# Substitutions in a nanobody against a GIY-YIG homing endonuclease

The target is a GIY-YIG homing endonuclease from Lachnospiraceae, or possibly one domain of it. Its binding site combines a helical surface, a neighboring strand and flanking loops.

Target sequence: MANWYKNLYVGETAKGRERKIRHQVNRGRFLPGLYLITYAANEKDQLDIIESRYLVQKRVRNTLPEIIGVAFGYQEALEIVREIAEEAFENTGDCDFRHFLQSNTPRQSSGASNL

Starting nanobody: EVQLVESGGGLVQPGGSLRLSCAASGRTSSINMMAWFRQAPGQEREFVAGIRSSDGSRLYADSVRGRFTNSRDNSKNTLYLQMNSLRAEDTAVYYCAALVVSVRRDHYLANREVYWGQGTLVTVSS

A model of the two together, with the target as the first chain:
Amino acid sequence: MANWYKNLYVGETAKGRERKIRHQVNRGRFLPGLYLITYAANEKDQLDIIESRYLVQKRVRNTLPEIIGVAFGYQEALEIVREIAEEAFENTGDCDFRHFLQSNTPRQSSGASNL
Amino acid sequence: EVQLVESGGGLVQPGGSLRLSCAASGRTSSINMMAWFRQAPGQEREFVAGIRSSDGSRLYADSVRGRFTNSRDNSKNTLYLQMNSLRAEDTAVYYCAALVVSVRRDHYLANREVYWGQGTLVTVSS
Repeated sequence: MANWYKNLYVGETAKGRERKIRHQVNRGRFLPGLYLITYAANEKDQLDIIESRYLVQKRVRNTLPEIIGVAFGYQEALEIVREIAEEAFENTGDCDFRHFLQSNTPRQSSGASNL
Repeated sequence: EVQLVESGGGLVQPGGSLRLSCAASGRTSSINMMAWFRQAPGQEREFVAGIRSSDGSRLYADSVRGRFTNSRDNSKNTLYLQMNSLRAEDTAVYYCAALVVSVRRDHYLANREVYWGQGTLVTVSS
């Protein structure tokens, strides 16, 4: 069972297919050209871009960090990473992806941190 | 790897204008976004205005929208901030900043770096 970020970043071509994407990924399957953006597995880097076909490997599924975004194609995945970086830069200036994402739980500022 | 030098700060009367410049050097082709931040004494640093390299879109904090104009001269790698209708609350040290997002090919790991200038003081006072 994958861990999904509350305010998932969804690439333009992935919009409208989010339910199918979640269903396949939760079952350890992939969609052609689908990429996942996750927290990086190592402590040094901030985000990882993973082609979904690697989810067929049980080791990858069992160690998969929280999924932050989904995209079709590498360029769309890179656009999501850039979008997150720009949001963090505008809000905090330091642009730590982990810190920004963990402290800014909802994208629309109606987040759990206010509850 | 990216160096930023601000200039153009000074003393100005309320209602006046100033133009700030930020000259970028080094690996400037790697810059994803350049922006101005400001920090008044006893306050947290806040975003003022920015320009995305990808599409040239301009962003402004609500407090400066309509009064400040952000622009970039790509041939000189220089970011400008035209500040009009200045108010006492605009008094701050203004910082230029550059965002670089990098992705390593061997694992598609994404990281970011932020580079800061030294700051230039703007004082709005009668």

All structures and binding effects here are inferred by computation, not observed. Numbering is sequential along each chain rather than following an antibody scheme. Every substitution is in the binder, and each candidate is compared with the template, the best design so far.

## Met33→Arg

Problem: Met33 in CDR1 packs against target Glu86, Phe89 and Glu90. Should we expect arginine to leave binding intact, or change it?

Solution: Change it, much for the worse, by prediction. Arg33 forms a salt bridge with target Glu86 but leaves Glu90, as does the salt bridge from binder Arg52. The arginines may compete.

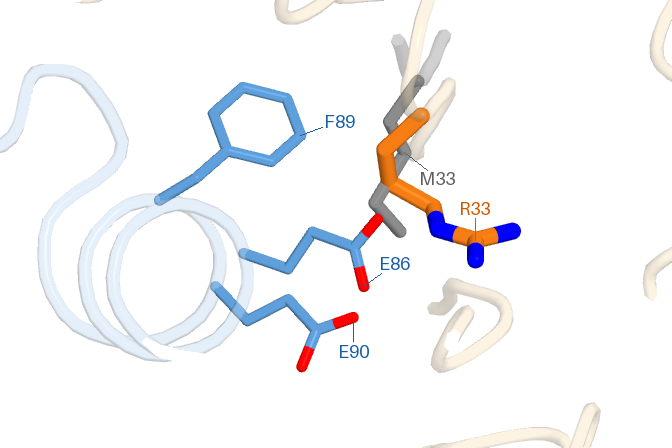
Met33→Arg beside target Glu86, Phe89 and Glu90, with the old side chain gray, the new one orange and target residues blue. These views use one predicted model apiece and draw its polar contacts as dashes; the description keeps to bonds found in a majority of the models.

## Ala97→Met

Problem: Ala97 in CDR3 touches target Phe89. Does methionine tend to improve or spoil binding?

Solution: It spoils predicted binding badly. No reliable pose emerges, perhaps because the longer side chain crowds that ring.

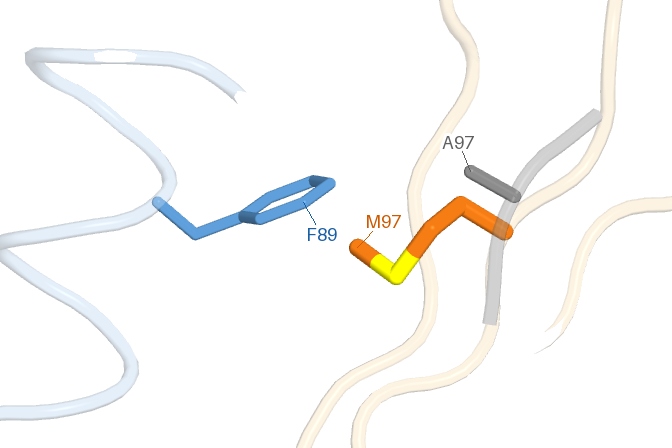
Ala97→Met beside target Phe89.

## Met33→His, Arg52→Asp, Leu99→Arg

Problem: Met33 and Leu99 (CDR3) flank target Phe89, while Arg52 (CDR2) pairs with target Glu86 and Glu90. Would these substitutions hurt the binder's grip?

Solution: Yes, predicted binding falls sharply, and the pose is uncertain. Packing and charge change together, so no single substitution can be blamed.

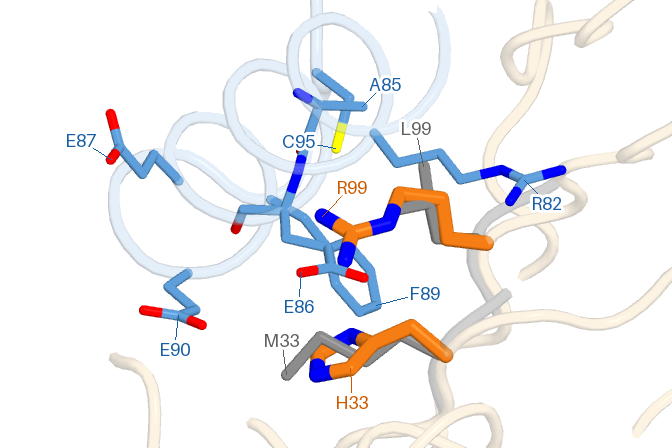
Leu99→Arg and Met33→His laid onto the template's pose, near target Glu86, Phe89 and Glu90.

## Leu109→Lys, Asn111→Glu, Val114→Arg

Problem: In CDR3, Leu109 touches target Asp45 and Asp48, Asn111 hydrogen-bonds to Asp45 and Gln46, and Val114 contacts Phe89 and Cys95. Should we expect binding to change?

Solution: Yes, for the worse in the model. Lys109 and Arg114 form salt bridges with target Asp48 and Asp94 respectively, but Glu111 loses the hydrogen bonds, which may outweigh those gains.

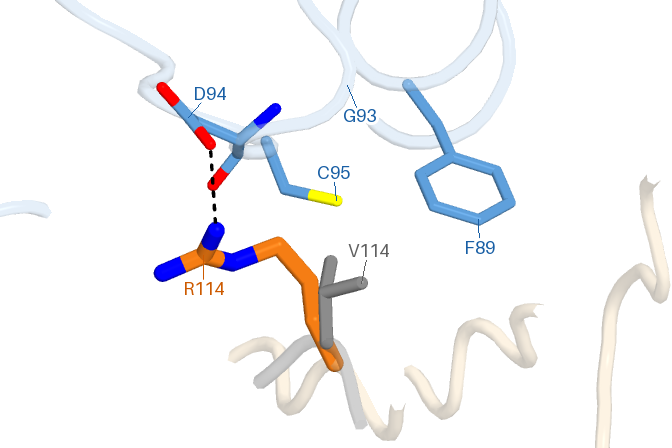
Val114→Arg beside target Phe89, Asp94 and Cys95.

## Leu99→Asn

Problem: Leu99 rests on target Ala85, Glu86 and Phe89. Does asparagine improve or spoil binding?

Solution: It is predicted to spoil it. Asn99 touches target Phe89 and Cys95, and binder Tyr108 loses its backbone bond to target Ile49. A polar amide probably suits this hydrophobic patch poorly.

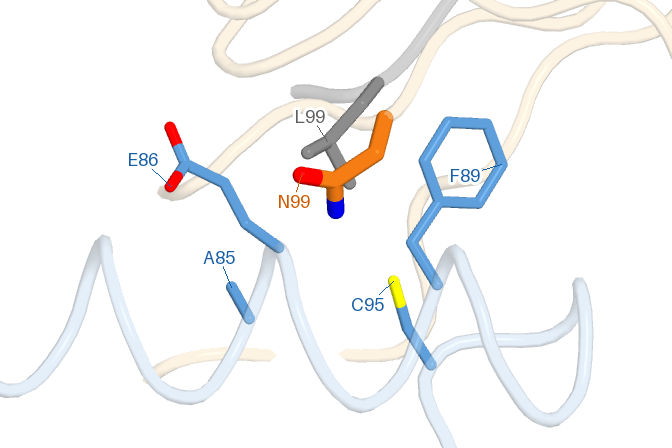
Leu99→Asn beside target Ala85, Glu86, Phe89 and Cys95.

## Leu59→Phe, Val103→Ser, Arg112→Asn

Problem: Leu59 (CDR2) touches target Glu90. In CDR3, Val103 meets target Leu78, and Arg112 hydrogen-bonds to the backbone of target Asp94 and Cys95. Would this candidate weaken the grip?

Solution: Yes, computed binding weakens. Phe59 still meets target Glu90, but Ser103 has no lasting contact and Asn112 retains only packing against Cys95. Their separate effects are unresolved.

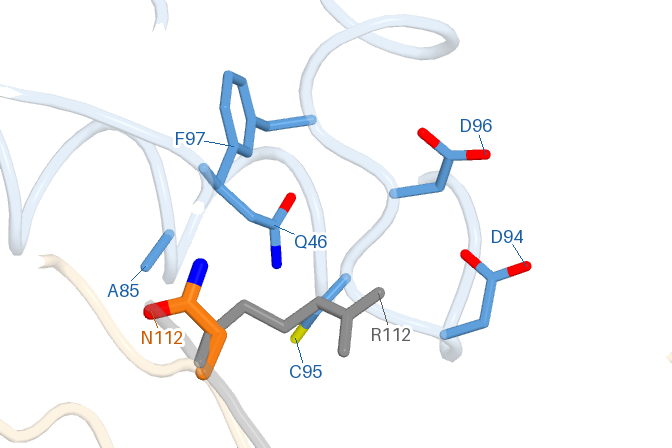
Arg112→Asn near target Asp94, Cys95 and Phe97.

## Leu109→Val

Problem: Leu109 lies against target Asp45 and Asp48. Should valine leave binding intact, or change it?

Solution: Predicted binding stays essentially intact. Val109 only grazes the target, suggesting that leucine contributes little on this acidic patch.

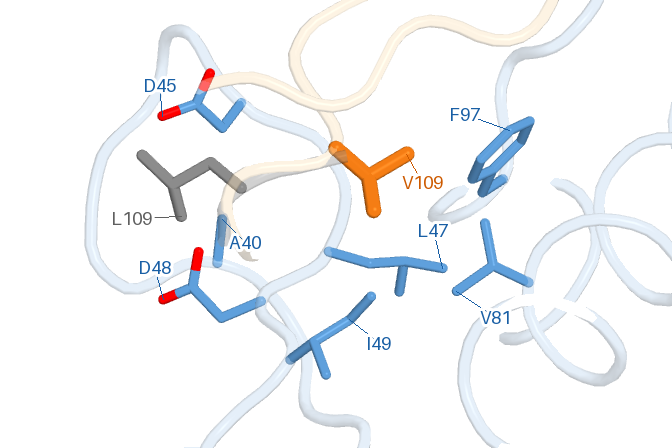
Leu109→Val near target Asp45, Leu47 and Asp48.

## Arg52→Asp

Problem: Arg52 forms salt bridges with target Glu86 and Glu90. Does aspartate improve or spoil binding?

Solution: It spoils modelled binding severely, leaving no dependable pose. Attraction to the glutamates presumably becomes repulsion.

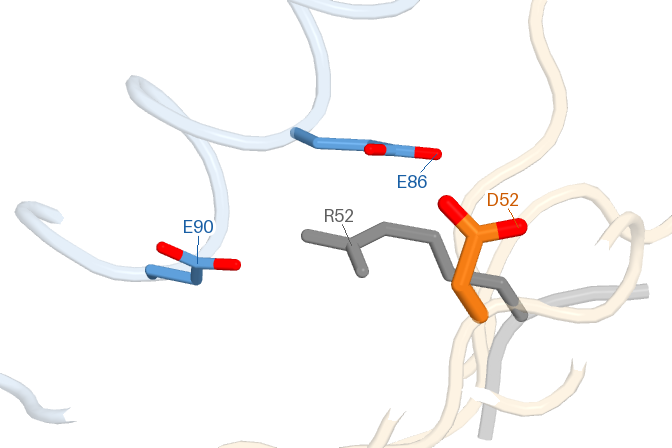
Arg52→Asp beside target Glu86 and Glu90.

## Arg52→Phe, Tyr108→Phe, Arg112→Gln

Problem: Arg52 pairs with the target glutamates, Tyr108 (CDR3) contacts target Ile49 and Tyr74, and Arg112 binds the target's Asp94–Cys95 backbone. Would these substitutions hurt the grip?

Solution: Yes, greatly, by prediction, and no convincing complex forms. Losing Arg52 is a plausible cause, though it is not isolated here.

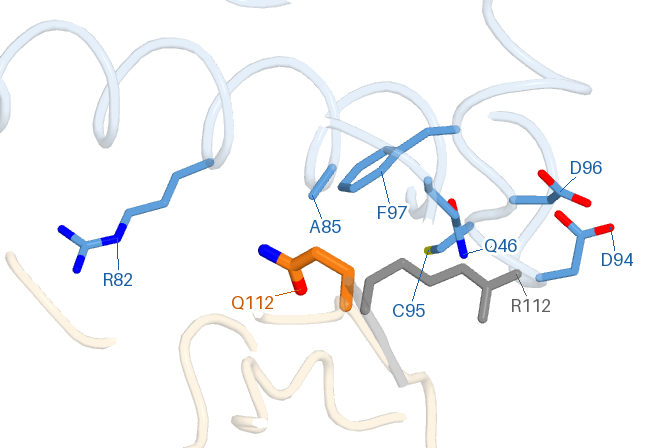
Arg112→Gln laid onto the template's pose, near target Asp94, Cys95 and Phe97.

## Ala35→Gly, Leu59→Tyr, Arg112→Tyr

Problem: Ala35 (CDR1) touches target Phe89, Leu59 meets Glu90, and Arg112 lies along Cys95 through Phe97. Should we expect binding to change?

Solution: No, predicted binding stays about level. Gly35 skims target Phe89, Tyr59 keeps Glu90, and Tyr112 packs against Ala85 and Cys95 through Phe97. Gains and losses may cancel.

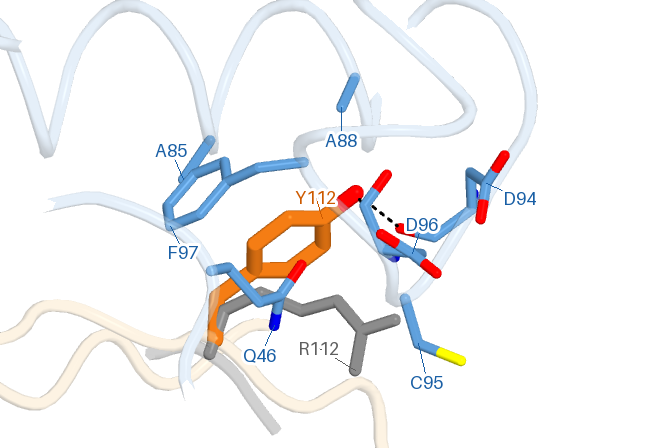
Arg112→Tyr beside target Ala85, Cys95, Asp96 and Phe97.

## Val101→Met

Problem: Val101 in CDR3 brushes target Val81 and Ala85. Does methionine improve or spoil binding?

Solution: It spoils computed binding. Met101 gains packing against target Ala85 and Phe97, so the contacts do not explain the loss.

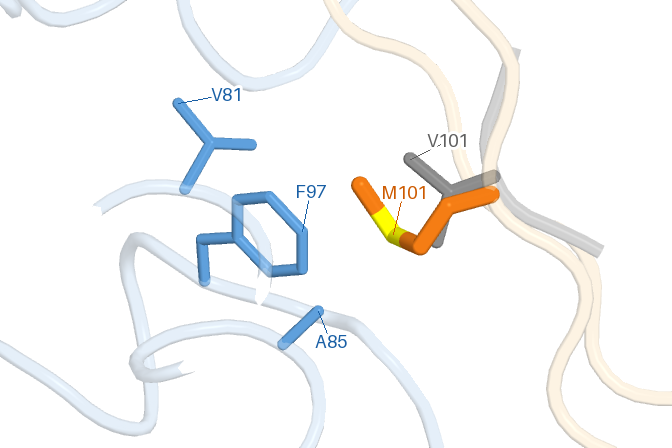
Val101→Met beside target Val81, Ala85 and Phe97.

## Leu109→Lys

Problem: Leu109 sits against target Asp45 and Asp48. Would lysine alone hurt the grip?

Solution: No, it improves predicted binding, and this candidate becomes the template. Lys109 still touches target Asp45 and adds a salt bridge with Asp48, a likely source of the gain. The earlier loss with lysine therefore points to Glu111, Arg114 or the combination.

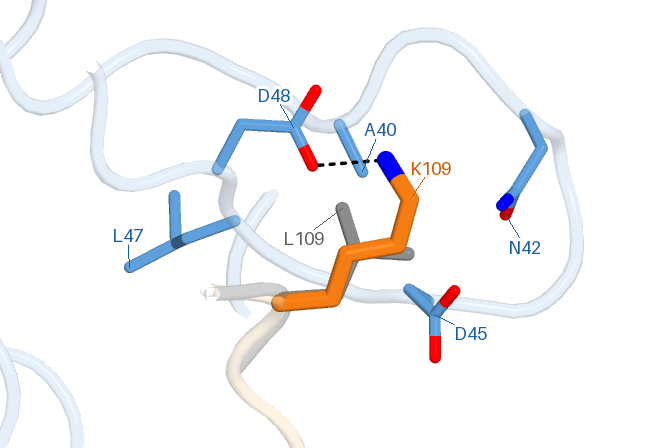
Leu109→Lys beside target Asp45 and Asp48.

## Val103→Ala

Problem: Val103 packs against target Leu78. Should alanine leave binding intact, or change it?

Solution: Change it, for the worse in the model. Ala103 hardly reaches the target, and binder Arg104 loses its salt bridge with target Asp45. Rearrangement of this template's loop may be responsible.

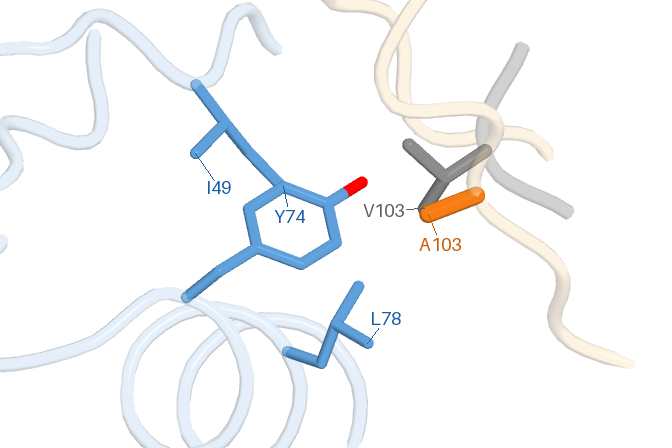
Val103→Ala near target Ile49, Tyr74 and Leu78.

## Arg112→Gly

Problem: Arg112 packs against target Gln46, Cys95 and Phe97 and hydrogen-bonds to the Asp94–Cys95 backbone. Does glycine improve or spoil binding?

Solution: It improves predicted binding and joins Lys109 in the template. Gly112 makes little contact, but binder Asn111 regains its packing against target Asp45 and its bond to the Gln46 backbone. Less bulk or more flexibility may let the loop settle.

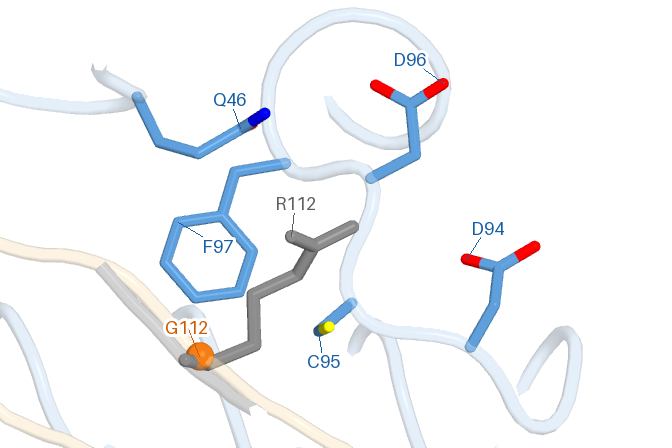
Arg112→Gly near target Gln46, Cys95 and Phe97.

## Tyr108→Phe, Lys109→Arg, Asn111→Tyr

Problem: Tyr108 contacts target Ile49 and Tyr74, Lys109 pairs with Asp48, and Asn111 hydrogen-bonds to Asp45 and Gln46. Would this candidate hurt the grip?

Solution: No, binding is expected to hold steady. Phe108 keeps the backbone bond to target Ile49, Arg109 pairs with Asp45, and Tyr111 makes only faint contact. The new salt bridge may offset the lost bonds.

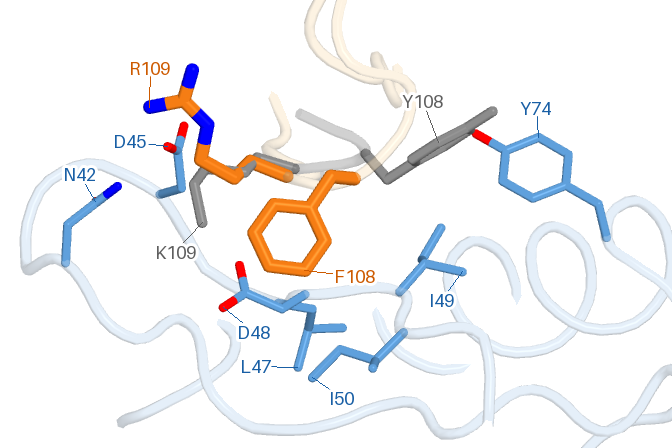
Tyr108→Phe and Lys109→Arg near target Asp45, Asp48, Ile49 and Tyr74.

## Val103→Ala with Gly112 in place

Problem: Val103 still meets target Leu78. Should we expect alanine to change binding on this template?

Solution: No, predicted binding is about the same. Ala103 again makes scant contact, while binder Gly112 gains a backbone bond to target Gln46. The cost of alanine apparently depends on the surrounding loop.

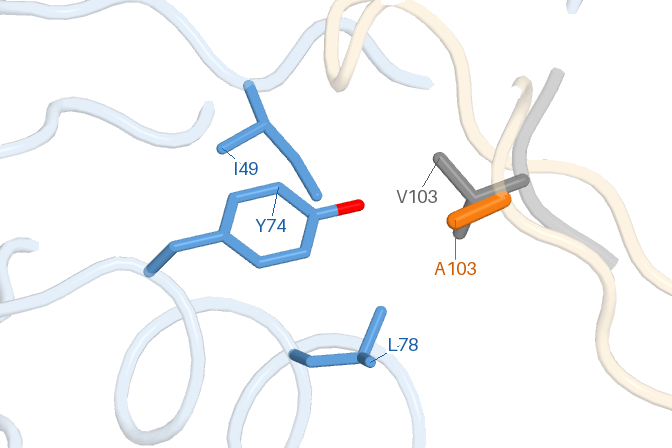
Val103→Ala near target Tyr74 and Leu78.

## Val103→Ala, Asp106→Ala, His107→Glu

Problem: Val103 touches target Leu78, while Asp106 and His107 in CDR3 have no persistent target contact. Do these substitutions improve or spoil binding?

Solution: They improve computed binding, and all enter the template. None of the new residues engages the target firmly, but binder Arg105 gains a hydrogen bond to target Tyr35, and binder Val101 reaches target Arg82. Since Ala103 alone is neutral here, the other substitutions probably help reshape the loop.

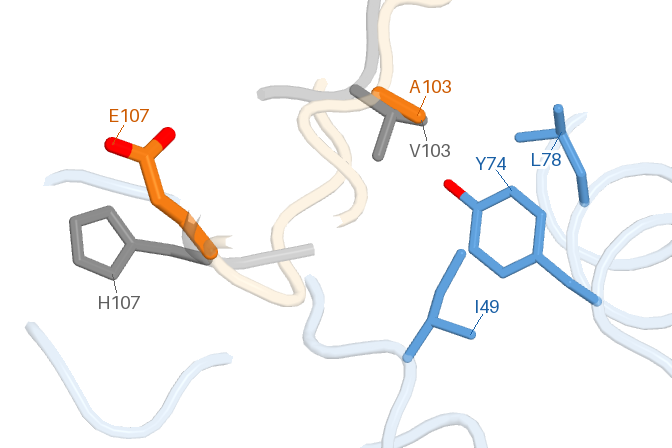
Val103→Ala and His107→Glu near target Ile49, Tyr74 and Leu78.

## Met33→Glu

Problem: Met33 packs against target Glu86, Phe89 and Glu90. Would glutamate hurt the grip?

Solution: No, predicted binding holds roughly steady, so the template stays. Glu33 keeps packing against target Phe89 and Glu90 despite nearby like charges. Binder Arg52 may buffer an acid here while competing with another arginine.

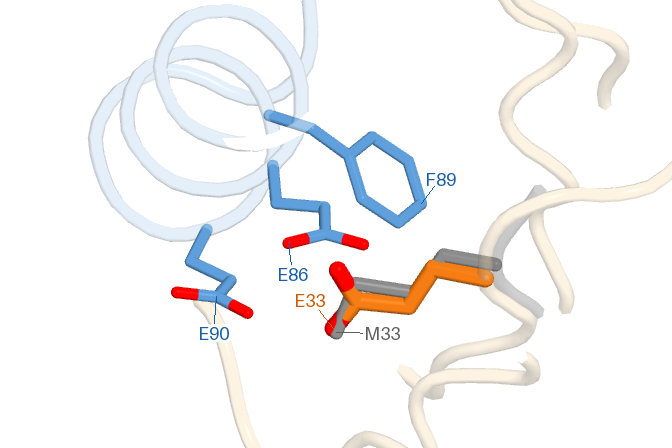
Met33→Glu beside target Glu86, Phe89 and Glu90.

## The best design

The best design carries Val103→Ala, Asp106→Ala, His107→Glu, Leu109→Lys and Arg112→Gly, all in CDR3. It is predicted to bind far better than the start, with a confidently modelled interface.

Final sequence: EVQLVESGGGLVQPGGSLRLSCAASGRTSSINMMAWFRQAPGQEREFVAGIRSSDGSRLYADSVRGRFTNSRDNSKNTLYLQMNSLRAEDTAVYYCAALVVSARRAEYKANGEVYWGQGTLVTVSS

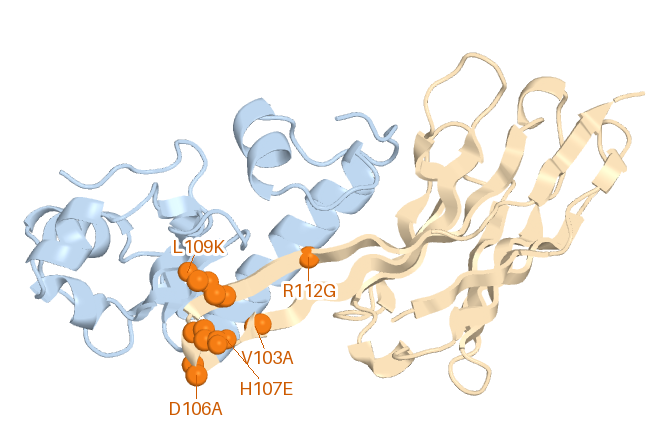
The final complex, with the target pale blue, the binder pale orange and the changed side chains as orange spheres.

## What this target wants

The predictions favor a hydrophobic cradle for target Phe89, including a small binder residue at 97, leucine at 99 and the unaltered Phe37 and Val114. They favor positive charge facing the acidic patches: binder Arg52 at target Glu86 and Glu90, Arg104 at Asp45, and Lys109 at Asp48.

Binder Tyr108 and Ala110 hold the target strand through backbone bonds to Ile49 and Leu47. Nearby, the models favor glycine at binder position 112 and accept alanine at 103 in that setting.

They disfavor aspartate at binder position 52, arginine at 33, methionine at 97 or 101, and asparagine at 99. An added contact or salt bridge is not enough by itself, since its predicted value seems to depend on how the neighboring residues fit.